Q: The target is a cyanobacterial Hpt domain-containing protein: MGNCESMTSPIDWDYLAALSGGDREFEMELLQTFVEDAQERLQTLANAVNQGNIEQIKRDAHHLKGASGNVGITAMQTIAAQLEQSTTPQTLAQAKALVEELQRLFATVASEVSA

The starting nanobody, numbered sequentially along its chain, is: QVQLQESGGGLVQAGGSLRLSCAASGSISNIFVAGWYRQAPGKEREFVAGILIVGRTKYADSVKGRFTISRDNAKNTVYLQMNSLKPEDTAVYYCAVSEHISSRSRWRNEDEYDYWGQGTQVTVSS

Folding the sequences together gives this model.
Amino acid sequence: MGNCESMTSPIDWDYLAALSGGDREFEMELLQTFVEDAQERLQTLANAVNQGNIEQIKRDAHHLKGASGNVGITAMQTIAAQLEQSTTPQTLAQAKALVEELQRLFATVASEVSA
Amino acid sequence: QVQLQESGGGLVQAGGSLRLSCAASGSISNIFVAGWYRQAPGKEREFVAGILIVGRTKYADSVKGRFTISRDNAKNTVYLQMNSLKPEDTAVYYCAVSEHISSRSRWRNEDEYDYWGQGTQVTVSS
């Protein structure tokens, strides 16, 4: 049996089913829209961290928090919330680590959506 | 705090066209659903058009085929293209948005919308 953590999907399919009323096509449309949006937003977020632009980091994190929550991706929502709440000029190294974790989770989500 | 700014209203002759814009600013994460409502003097506010983040649209029967709702997610802006305008379209038009919806079947319901614009007057002369 493999590692349970490696088999856990970041996507809350029960949440999506409740939102959609069981319309699988609608669920996939939501997820595809999220992937396109988050891909762009993660790029601007990474740039903002490299520039030390705290205000932009918080704006991008706020966006990702809302977008992730709307489609039931709680792990990304949680990290985005932490990034929005805790980032200061003194915590940029931590912000960079959080962005890297967001990118890793996003890659998993994007892979599942394209499968 | 989210603010909505409508623009594009005005006076136009019957048969003419107008394009309304609604720009969202402030602490909005994204627009999950947007709608246009209108209210003529002495009447109840009524749904005109709505659009979900995925691009699915819905229209009131009275405007279907003449009005088109669209959105630019990068600019957090929603548009209403109004063609073949009639005097009956005269009203104050309101933009409404929400960052969430309880289910996709409720997007015509006013109580699903968290933020509302101040309104823009559209007057169609005969």

All structures and binding outcomes here are computed predictions, not measurements.

Suppose the binder's Ser29, in CDR1, becomes Asp. The serine rests against target His62 and makes a backbone hydrogen bond to His63. Is that a predicted upgrade?

A: No, a downgrade. Asp29 only grazes His63, although binder Ile101 gains a backbone hydrogen bond to target Asn70. A charged carboxylate may be harder to accommodate here than a small hydroxyl.

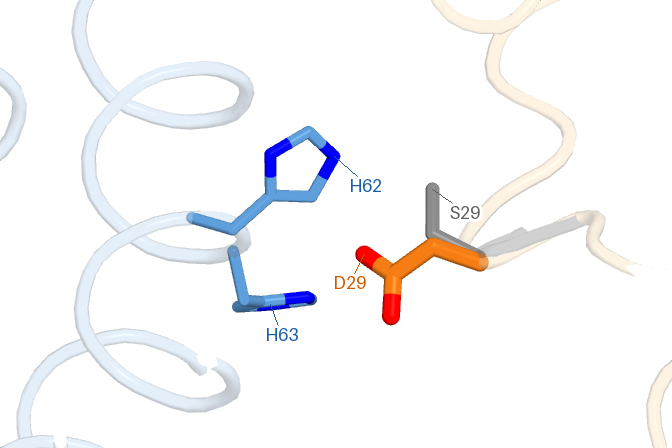
Ser29 to Asp beside target His62 and His63, with the old side chain gray, the new one orange and target residues blue. Throughout, dashed lines are the polar contacts of just the one model drawn; a bond that most other predictions lack is treated as absent in the text.

Q: Binder Leu52 and Arg56, in CDR2, and Arg104, in CDR3, all lean on target Phe26. Both arginines form salt bridges with Asp23; Arg56 also pairs with Glu29, and Arg104 hydrogen-bonds to Ser20's backbone. Say whether Leu52 to Ala, Arg56 to Ser and Arg104 to Leu together raise predicted binding.

A: They don't; they lower it sharply, leaving no reliable pose. Losing salt bridges and packing together could explain it, but no single change can be blamed.

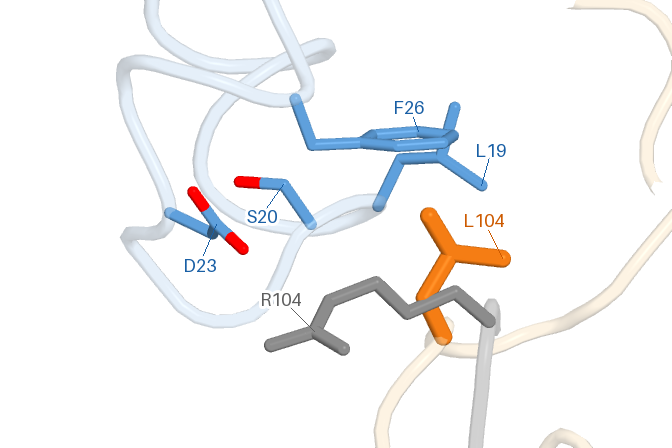
Arg104 to Leu, with target Leu19, Ser20, Asp23 and Phe26.

Q: In CDR3, Glu99 makes a backbone hydrogen bond to target Asn70. Does Glu99 to Lys render the binder less effective in the prediction?

A: Yes, far less effective, and its placement becomes uncertain. Lysine has the same backbone, so that contact doesn't explain the result. Reversing the charge may disturb the loop.

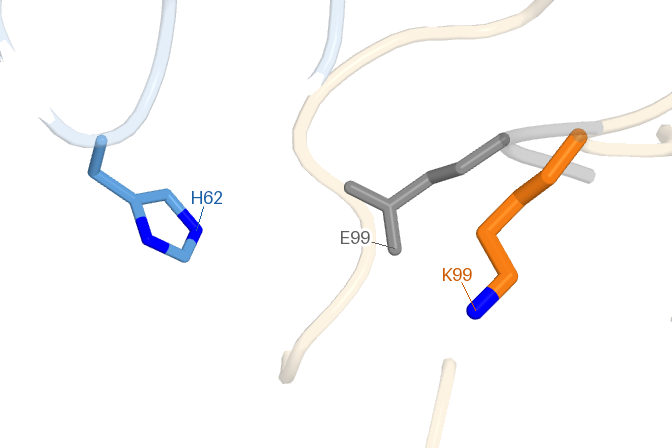
Glu99 to Lys, with target His62.

Q: Binder Phe32, in CDR1, sits against target Leu30 and Asn70. Categorise Phe32 to Leu: predicted to enhance affinity, reduce it or leave it alone?

A: Strongly affinity-reducing, with no convincing pose. Leucine is still hydrophobic, so the site probably needs the ring's size or flat shape.

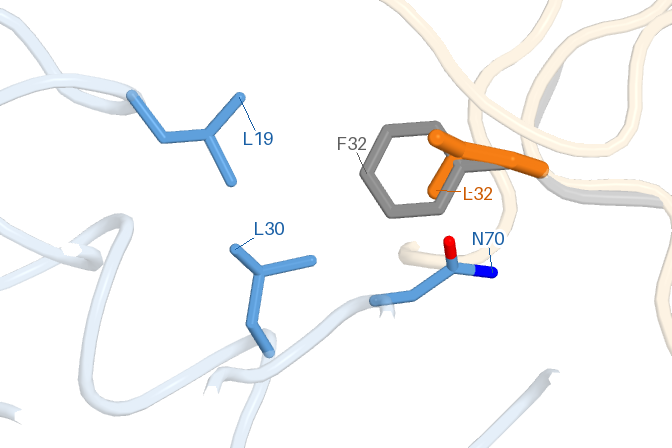
Phe32 to Leu on the earlier design's pose, with target Leu19, Leu30 and Asn70.

Q: Binder Asn30, in CDR1, touches target His63 and hydrogen-bonds to Asn70. Up, down or flat: predicted binding after Asn30 to Gly?

A: Flat. Glycine makes no lasting contact, which suggests the asparagine's interactions add little. The starting design remains the incumbent.

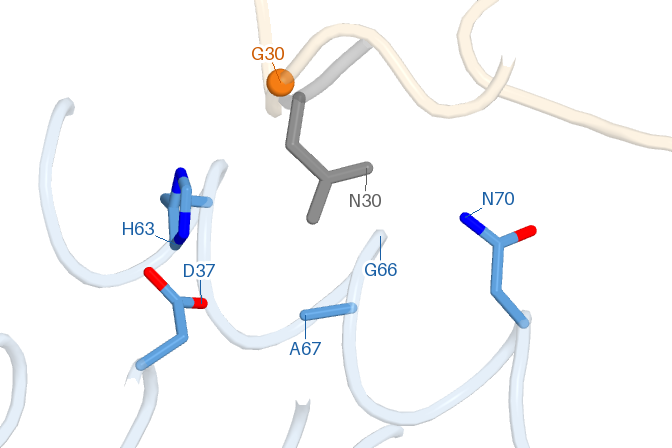
Asn30 to Gly, with target Asp37, His63, Gly66, Ala67 and Asn70.

Q: Take Ile28 to Leu, Asn30 to Leu and Arg104 to Val together. Ile28, in CDR1, has no stable target contact; Asn30 meets His63 and Asn70, and Arg104 meets Ser20, Asp23 and Phe26. Does this mutant lose predicted affinity?

A: No, it gains affinity and becomes the incumbent. Leu28 brushes target His62, and binder Leu30 lies against His63 and Ala67. Val104 packs against Ser20 and Phe26, with a hydrogen bond between its backbone and Leu19's. Added nonpolar packing may help, though the credit can't be divided. The Arg104 salt bridge is evidently dispensable in this combination.

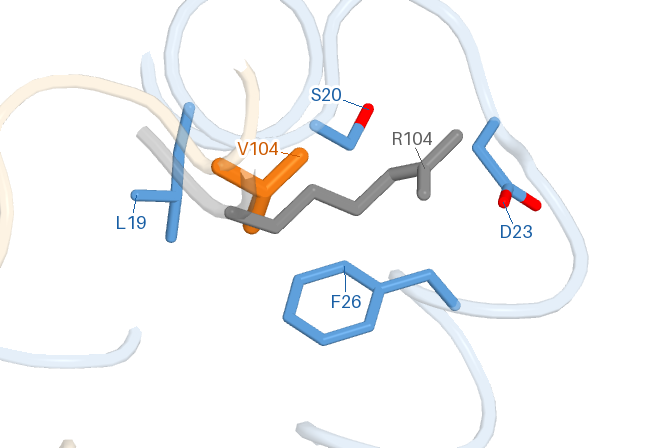
Arg104 to Val, with target Leu19, Ser20, Asp23 and Phe26.

Q: Suppose someone swaps in Tyr for Ser27, a CDR1 residue with a backbone hydrogen bond to target His62. Is that a predicted upgrade?

A: Yes, an upgrade, and it is carried forward. Tyr27 lies against target Arg59 and His62 and hydrogen-bonds to Glu84 and the backbone of Lys58. Binder Leu30 also reaches Asp37. The ring probably helps by covering surface that serine cannot reach.

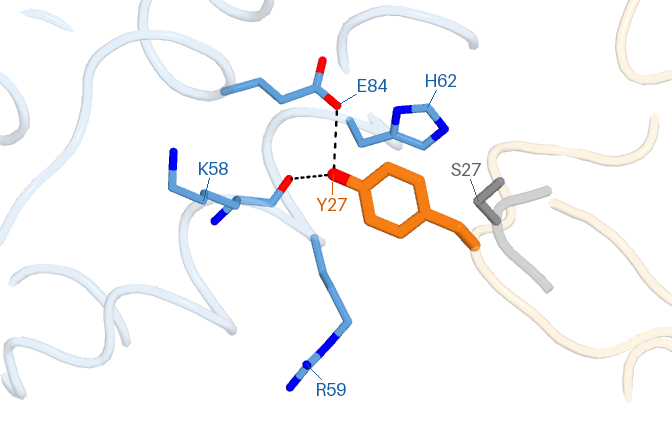
Ser27 to Tyr, with target Lys58, Arg59, His62 and Glu84.

Q: In this incumbent, Ser29 hydrogen-bonds to the backbone of target His63. Say whether Ser29 to Asp raises predicted binding here.

A: It doesn't; it lowers it. Asp29 touches His62 and His63 but lacks the hydrogen bond. Tyr27 loses its bonds to Lys58 and Glu84, and binder Leu30 leaves Asp37. Serine can donate a hydrogen bond to a backbone carbonyl and aspartate normally cannot, which may be why aspartate fares worse in both settings.

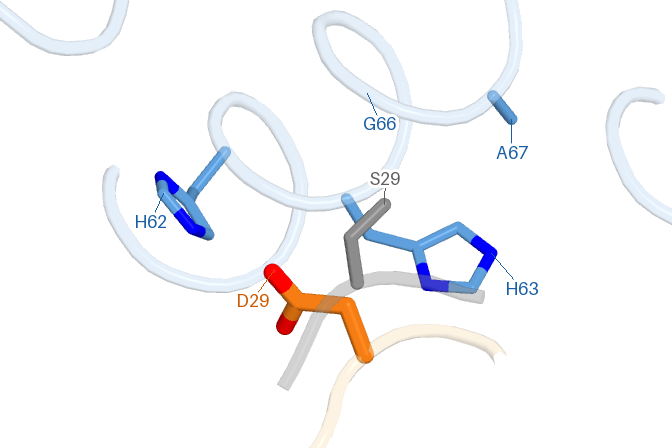
Ser29 to Asp, with target His62, His63, Gly66 and Ala67.

Q: Binder Leu30 contacts target Asp37, His63 and Ala67. Does Leu30 to Asn render the binder less effective in the model?

A: No, about equally effective, so the incumbent stays. Asn30 and the backbone of Ser29 each hydrogen-bond to His63, while binder Ile53 loses contact with target Thr33. This reversal suggests the earlier triple change owed its gain more to position 28, position 104 or both.

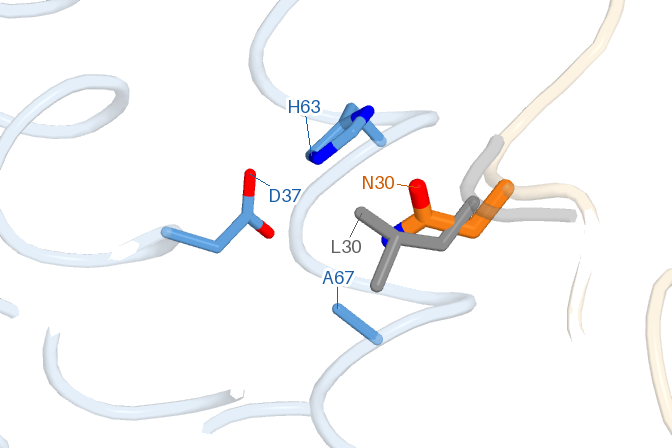
Binder Leu30 to Asn, with target Asp37, His63 and Ala67.

Q: Val54, in CDR2, nestles against target Phe26, Glu29 and Leu30. Categorise Val54 to Phe by its predicted effect on affinity.

A: Strongly affinity-reducing. Phe54 touches the same residues, and Tyr27 loses its bond to Glu84. Those contacts hardly explain so large a drop; the ring may be too bulky to let the binder sit well against this helix.

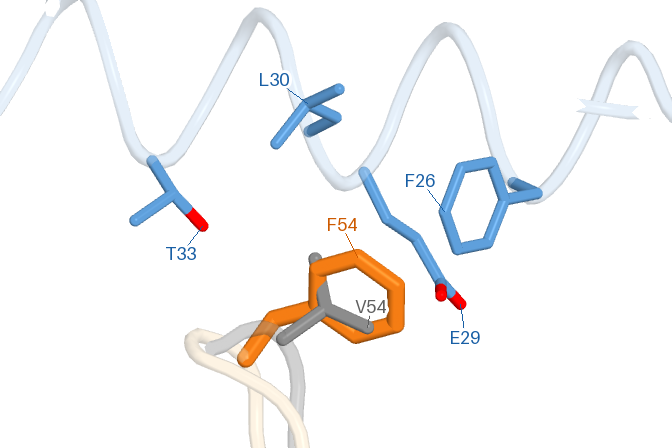
Val54 to Phe, with target Phe26, Glu29, Leu30 and Thr33.

Q: Binder Phe32 still rests on target Leu30 and Asn70. Up, down or flat: predicted binding after Phe32 to Arg?

A: Far down, with no dependable pose. Burying a charge against leucine is likely costly, and arginine, like the leucine tried earlier, lacks the aromatic ring this site seems to favor.

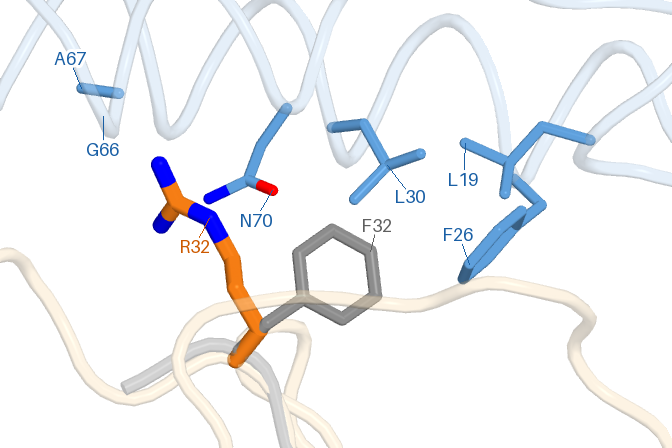
Phe32 to Arg, with target Leu19, Phe26, Leu30, Gly66, Ala67 and Asn70.

Q: Binder Leu28 only skims target His62 and His63. Does the Leu28 to Asn mutant lose predicted affinity?

A: Yes, affinity is lost. Asn28 makes a backbone hydrogen bond to His63, but neighboring Tyr27 loses its packing on Arg59 and His62 and its bond to Lys58. Leucine may matter mainly for positioning that tyrosine.

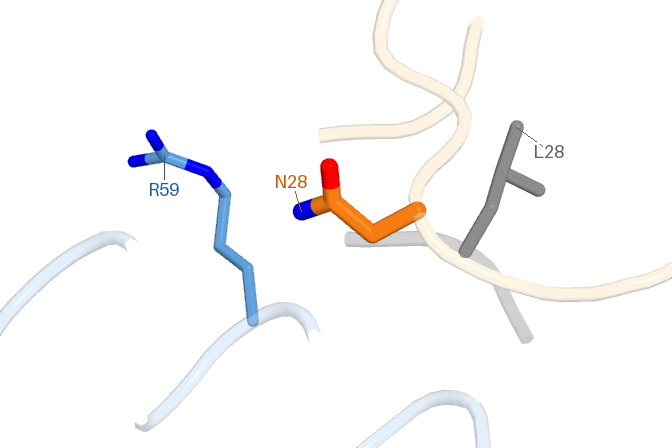
Leu28 to Asn, with target Arg59.

Q: Suppose binder Leu30, against target Asp37, His63 and Ala67, becomes Ser. Is that a predicted upgrade?

A: No, more of a wash, and leucine stays. Ser30 lightly touches His63 and Asn70, and Ser29 gains a backbone hydrogen bond to His63. Tyr27 loses contact with Arg59, and Ile53 with Thr33. With glycine, asparagine, leucine and serine all tolerated, this position seems undemanding.

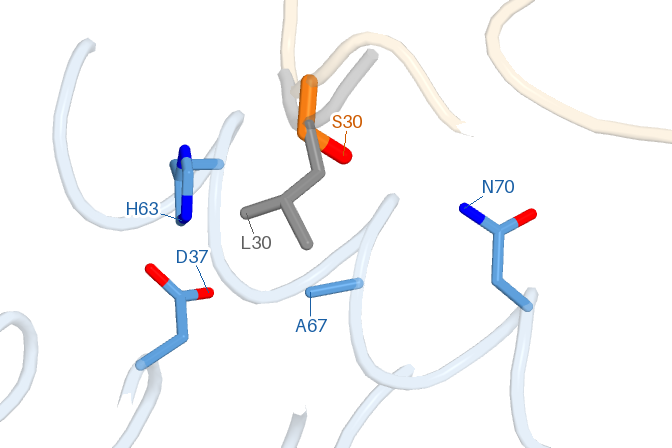
Binder Leu30 to Ser, with target Asp37, His63, Ala67 and Asn70.

Q: Ser102, in CDR3, makes only glancing contact with target Leu19. Say whether Ser102 to Gly raises predicted binding.

A: It does, giving a new incumbent. Gly102 has no persistent target contact, but binder Ile101 now packs against target Leu19 and Leu30, and Phe32 reaches Val71. Glycine's flexibility may let the loop settle onto this hydrophobic patch. The gain comes despite Tyr27 losing its bonds to Lys58 and Glu84, and Leu52 leaving Phe26.

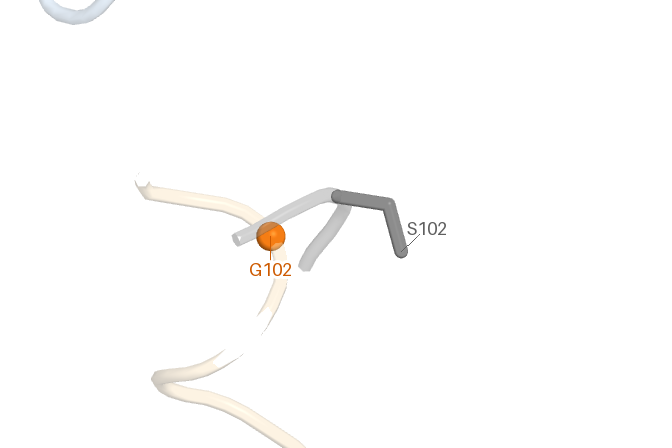
Ser102 to Gly, with no target residue near enough to draw.

Q: Binder Ser29 now touches target Gly66 and hydrogen-bonds to the backbones of His63 and Ala67. Val54 meets Phe26, Glu29 and Leu30. Ile101 packs against Leu19, Leu30 and Asn70, with a backbone hydrogen bond to Asn70. Do Ser29 to Lys, Val54 to Tyr and Ile101 to Asn together render the binder less effective in the prediction?

A: Yes, far less effective, with no trustworthy pose. Lysine and tyrosine may crowd their sites, while asparagine gives up hydrophobic packing. The tyrosine echoes Phe54, but the individual effects can't be separated.

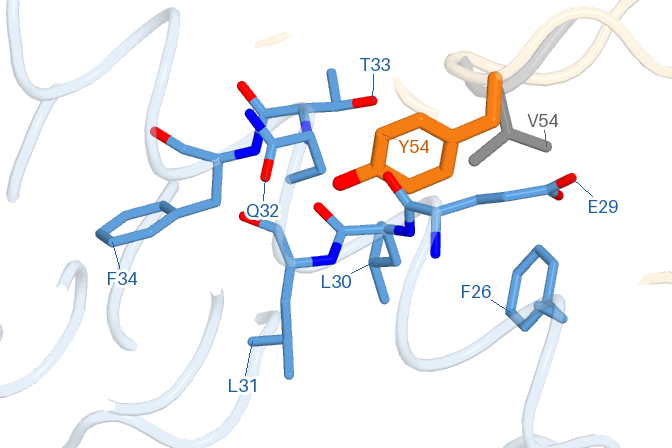
Val54 to Tyr on the earlier design's pose, with target Phe26, Glu29, Leu30 and Thr33 among the residues drawn.

Q: Which design is best overall?

A: The one carrying Ser27 to Tyr, Ile28 to Leu, Asn30 to Leu, Ser102 to Gly and Arg104 to Val. It has a confidently modelled interface and is predicted to bind far better than the starting design.

Its sequence is: QVQLQESGGGLVQAGGSLRLSCAASGYLSLIFVAGWYRQAPGKEREFVAGILIVGRTKYADSVKGRFTISRDNAKNTVYLQMNSLKPEDTAVYYCAVSEHIGSVSRWRNEDEYDYWGQGTQVTVSS

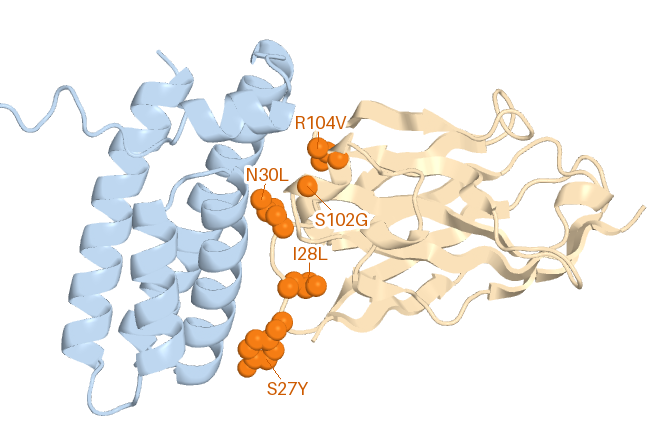
The final complex, target pale blue and binder pale orange, with side chains that differ from the start as orange spheres.

Q: What does this target want from a binder?

A: The predictions favor hydrophobic cover for target Leu19, Phe26, Leu30 and Val71, supplied by binder Phe32, Ile101 and the compact Val54 and Val104. Flexible Gly102 seems to assist that packing. Ile53 covers target Thr33, Arg56 pairs with Asp23 and Glu29, and the backbones of Glu99 and Ile101 bond to Asn70, though several of these positions are never changed alone.

Along the target's His62 helix, the predictions favor aromatic Tyr27, nonpolar Leu28 beside it, and a small hydrogen-bond donor at binder position 29. Binder position 30 tolerates variety. They disfavor Asn at 28, Asp at 29, Leu or Arg in place of Phe32, a bulky ring at 54 and Lys at 99.